# Substitutions in a minibinder against a MarR family regulator

The target is a DNA-binding MarR family transcriptional regulator from Bacillota.

Target sequence: MDDIHNSIGYLLNISARLIKRNLDLKLIEFDITTSQWAILKLLSVELTLTQAQIAEKLNSDRATCGSVIDRLTNKKLVLKRMNTADRRAFDISLSQKGIDIVESLTKLASETNKQALQGISECDIETLYKVLHQIANNLEDKTWIGK

Starting binder: SYTWSELLALFQIQDLMDDAAESASSPAERRRLLEANDRNQPIILEYFADWLQGKITADEFAAKMKELLAPDVYAKALPIIKKDGEEQARKRAQ

Computed backbone of the complex, before any changes:
Amino acid sequence: MDDIHNSIGYLLNISARLIKRNLDLKLIEFDITTSQWAILKLLSVELTLTQAQIAEKLNSDRATCGSVIDRLTNKKLVLKRMNTADRRAFDISLSQKGIDIVESLTKLASETNKQALQGISECDIETLYKVLHQIANNLEDKTWIGK
Amino acid sequence: SYTWSELLALFQIQDLMDDAAESASSPAERRRLLEANDRNQPIILEYFADWLQGKITADEFAAKMKELLAPDVYAKALPIIKKDGEEQARKRAQ
């Protein structure tokens, strides 16, 4: 099977990119980028993280991450508080406005995922998740830098 | 099938295209860039596959990317294409 369209690396990458692009188009309505959404979603789960922790968890460089956080702060979607353990660090958390928009964006992300899985049986979806988890486990690297 | 390392240049070019859309100055420009990326993706893949198969040279692939990519994206993509072309040439020589 020498066709690039059937390589596992291509299929995984293009599937992820098409899902991301579909969500990006929906996010335009909210003036939110995919990078901003990733931080908002992460904070909705982790509650409070430093900028360094956010960059690490998203496999992003600190300068890029800081710029995205500053834009979110300017939109009043996140709050920055001086870290008590390291005064040169800031704890980042969602504002109330940020919490509210995450609920709406989570629904859009769910709709995007449902569109991506349309026409696939429940059995095949369960197998897909099992296979993807096994692939990740086989490689053992939970922090990949893809640049 | 192709390995991740053989596809890396493609993924890096796609990341550059995504970064440009992320940095767009307006929602209208971001929509335009995302839609252009959607139209160009199958064309980029076709030429990339031809490049991996030796049907076209790195220079021919770069010329097509210059046509499809915004100038600032192309400027960043070109070193990636040249580095990957040198690596593929070494593999074929072995």

All structures and outcomes here come from computation, and none is measured.

## The central helices and the N-terminus

The D18E+L34R variant is predicted to associate less readily than the template, meaning the best design so far (here the starting binder). In the template, D18 forms a salt bridge with target R17, and L34 rests against target D24 and L25. The variant cannot be placed reliably, but a charge in place of that leucine plausibly disturbs the packing.

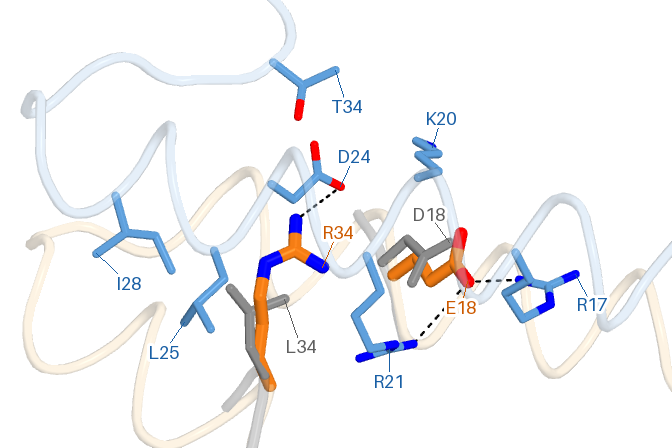
D18E and L34R near target R17, D24 and L25, with old side chains gray, new ones orange and target residues blue. In every panel, a dashed line is a polar contact in that particular model; some don't hold up in repeat predictions, and the text doesn't count them.

S1L+R30Y reduces predicted affinity. Binder S1 normally touches target S7, while R30 pairs with target D24, lies against I28 and T33, and hydrogen bonds to the I32 backbone. Tyrosine cannot supply that charge, though without a dependable model the cause stays open.

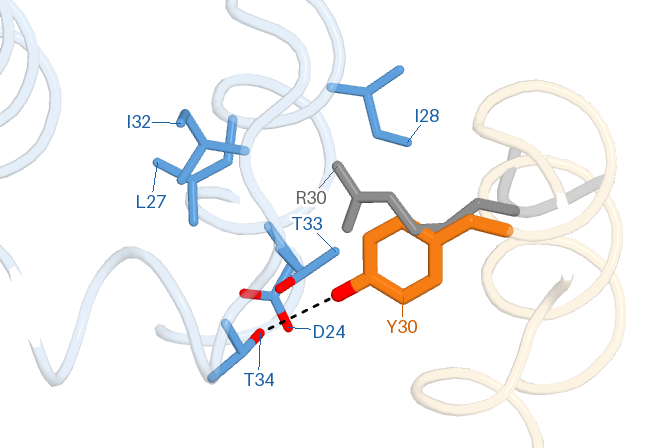
R30Y beside target D24, I28, I32 and T33.

Y2V+R30T leaves an about equally good binder in the prediction, and the template stays. V2 keeps target I4 but loses D3, and T30 retains only target I28. New hydrogen bonds from binder Q14 and Q41 to target R21 may offset the losses.

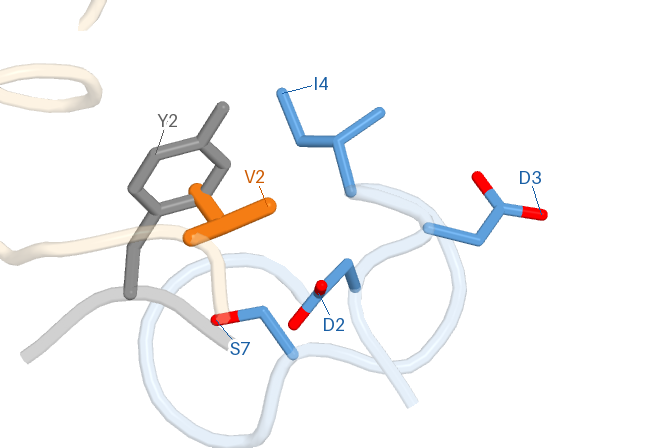
Y2V beside target D3 and I4.

S23N+R30L is a probable improvement by computation and becomes the template. Where serine has no steady contact, N23 hydrogen bonds to target R71, perhaps thanks to its longer reach. L30 gives up the arginine's polar bonds and only grazes target D31 and T33, while binder P27 picks up target D31 and L34 picks up target I28. Neither substitution can be credited alone.

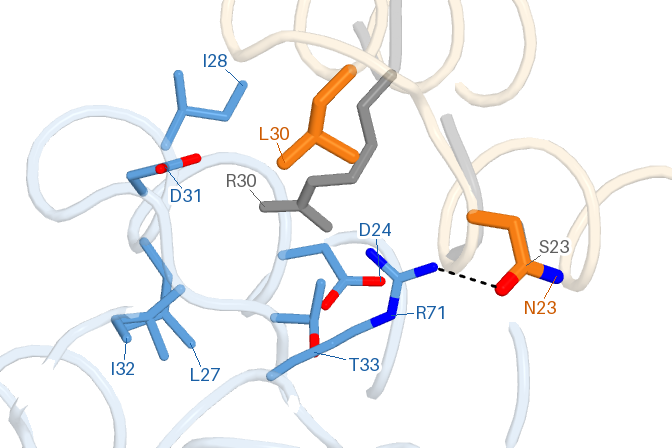
S23N and R30L with target D31, T33 and R71.

## Around target Y10 and R17

S1N+L45F, applied to this template, yields a looser predicted binder. N1 loses a backbone hydrogen bond to target D2, and position 45 trades target I14 for I4, H5 and Y10. The ring finds hydrophobic partners, so the contacts do not clearly explain the decline.

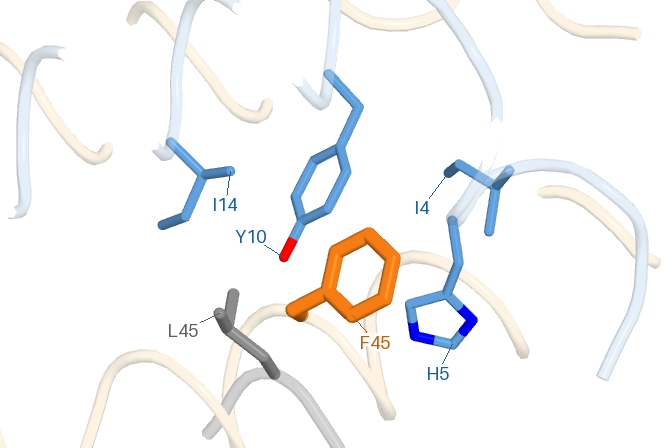
L45F among target I4, H5, Y10 and I14.

Q14G+L34R appears to impair modelled binding severely, leaving no reliable placement. The template's Q14 lies along target R17 and hydrogen bonds to R21, while its L34 contacts target D24 and I28. Glycine removes a side chain and may loosen the first helix, and arginine again puts a charge at a packing position.

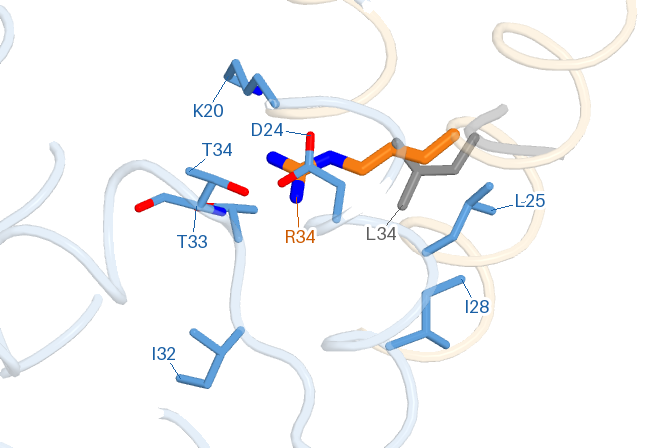
L34R near target D24, L25 and I28, with the variant laid onto the earlier design's pose.

The D15Q+F48I variant is expected to associate far less readily, and its bound arrangement is uncertain. Binder F48 only brushes target I4, whereas D15 forms a salt bridge with target R17. Losing that negative charge is the likelier cause.

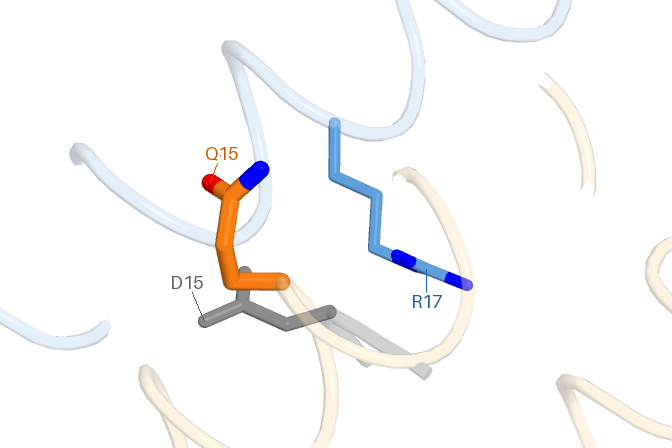
D15Q opposite target R17.

D15Y+N23Q+A24D sharply reduces predicted affinity, again without a trustworthy complex. It removes the same salt bridge, lengthens the amide that bonds to target R71, and puts an acid where alanine barely meets that arginine. Binder D15 is the suspect shared with the previous variant, though it never changes alone.

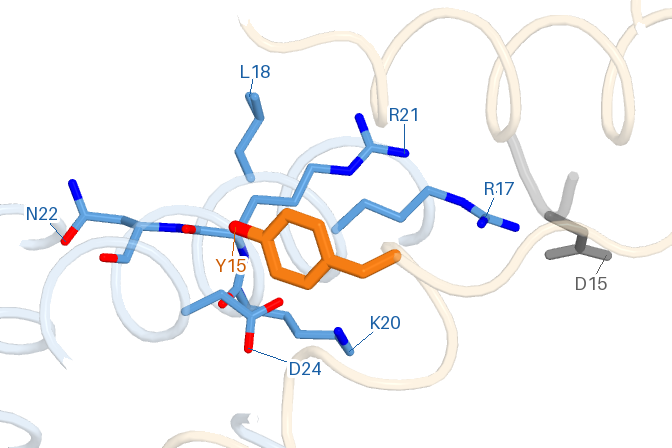
D15Y near target R17 and R21, with the variant laid onto the earlier design's pose.

Q14F+L45T makes a stronger predicted binder and is carried forward. F14 loses the hydrogen bond to target R21 but stays against R17, and an aromatic face can suit arginine's flat, charged group. The smaller T45 contacts target I4 and Y10 instead of I14. Binder S1 and Y2 also engage target S7, and W4 meets target G9, so the gain may be spread over several sites.

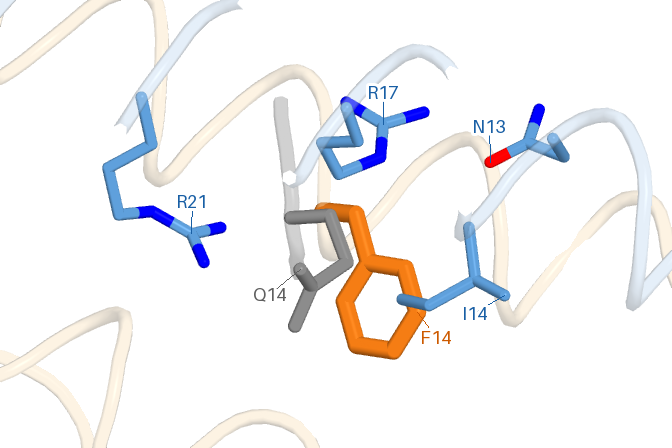
Q14F beside target R17 and R21.

L7D+F14M is computed to be a probable large impairment. Binder L7 sits against target I4 and Y10; aspartate keeps I4 and hydrogen bonds to target S7, but loses Y10. M14 keeps target R17 and adds I14, while binder S1 and Y2 release target S7. A charge in a hydrophobic patch seems the larger problem, though the lost ring may matter too.

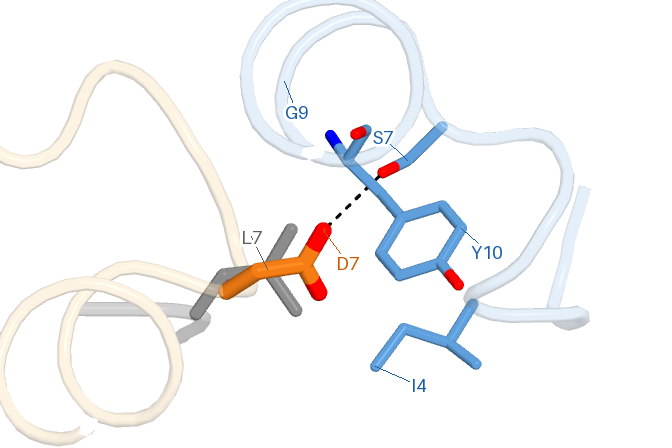
L7D among target I4, S7 and Y10.

N23Y+T45I yields a much looser binder in the prediction. Like the asparagine in this template, Y23 hardly reaches target R71, and I45 keeps target Y10 but loses I4. Elsewhere, binder D15 loses its salt bridge to target R17 and the N-terminus leaves target S7, suggesting that the cost extends beyond the substituted sites.

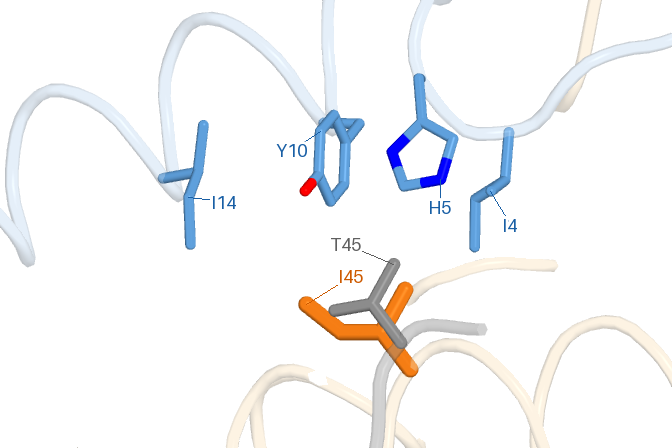
T45I near target I4 and Y10.

## Target R21 to S35, and the G9 patch

N23Q+R31Y+L34H appears to impair predicted binding greatly. Q23 has no steady partner, and Y31 adds target L25 to the existing I28 contact. H34 hydrogen bonds to target D24 but loses leucine's contacts with L25 and I28. The polar bond may be a poor exchange for that hydrophobic packing.

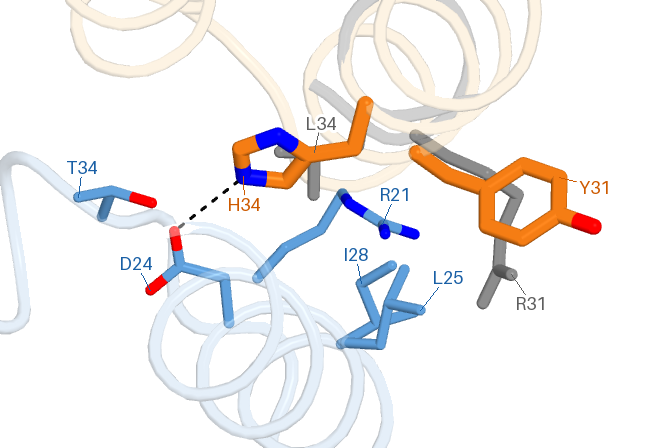
R31Y and L34H near target D24, L25 and I28, with the old binder laid onto the new pose.

The L10V+L34Y variant is modelled as associating much less readily. The shorter V10 no longer reaches target Y10. Y34 keeps target D24 and I28 and bonds to the T34 backbone, but loses R21 and L25. Binder D18 also ends up near the like-charged target D24, so the bulky ring may be shifting the fit.

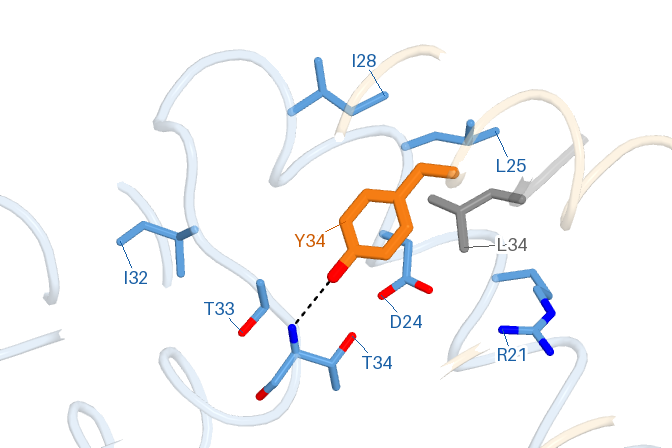
L34Y among target D24, L25, I28 and T34.

L30R+R31L+D38G enhances predicted affinity and becomes the template. The restored R30 adds target T33 and the I32 backbone hydrogen bond to leucine's contact with I28, and binder N23 regains its bond to target R71. L31 only skims target L25 and I28, where arginine rested against I28, and G38 gives up a salt bridge with target R21. The recovered contacts may outweigh these losses, but the three effects cannot be separated.

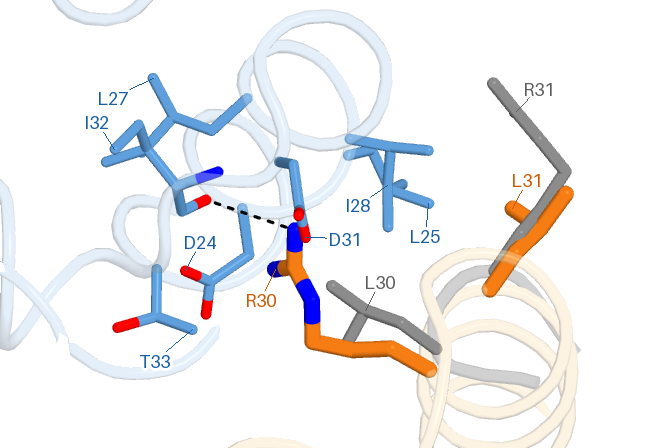
L30R and R31L beside target L25, I28, I32 and T33.

F11Y+E22I leaves a weaker predicted binder. Y11 keeps phenylalanine's packing against target Y10 and N13 and adds hydrogen bonds to the G9 and Y10 backbone. I22 merely grazes target K20, losing glutamate's hydrogen bonds to T33 and S35. Isoleucine cannot bond to those polar residues, which may explain the drop.

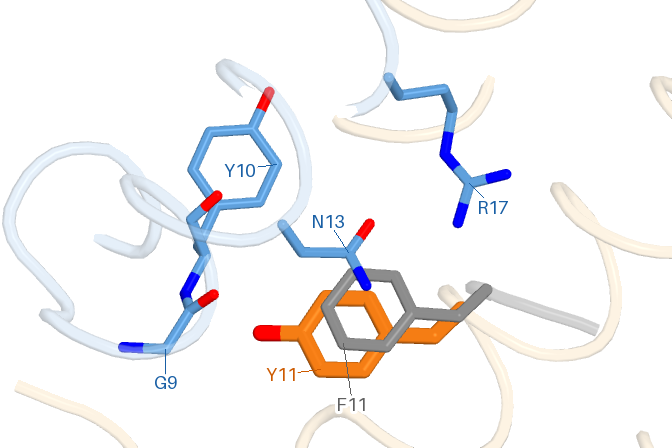
F11Y beside target G9, Y10 and N13.

## The whole interface

The best design carries Q14F+S23N+R31L+D38G+L45T, with arginine back at position 30, and is predicted to bind far better than the start.

Final binder: SYTWSELLALFQIFDLMDDAAENASSPAERLRLLEANGRNQPIITEYFADWLQGKITADEFAAKMKELLAPDVYAKALPIIKKDGEEQARKRAQ

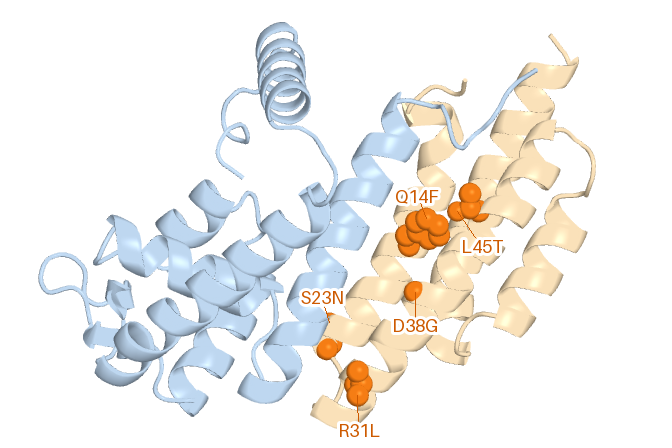
The final complex, with the target pale blue, the binder pale orange and side chains that differ from the start as orange spheres.

Every variant combines substitutions, so preferences at single positions are inferences. Around target I4, G9 and Y10, the predictions favor hydrophobic binder residues L7, L10 and F11, with a small threonine at 45. Target R17 is best served by acids at binder positions 15 and 18 and an aromatic ring at 14.

Further along, the predictions favor binder L34 against target L25 and I28, E22 bonding to target T33 and S35, and N23 reaching target R71. Binder R30 suits the target's I32 backbone, although threonine and leucine are tolerated in some combinations. The salt bridge from binder D38 appears dispensable.

They argue against removing the acid at binder position 15 or 22, adding charge at 7, shortening 10, placing glycine at 14, or replacing L34 with a charged or aromatic side chain. New hydrogen bonds repeatedly fail to rescue predicted binding when hydrophobic packing is lost.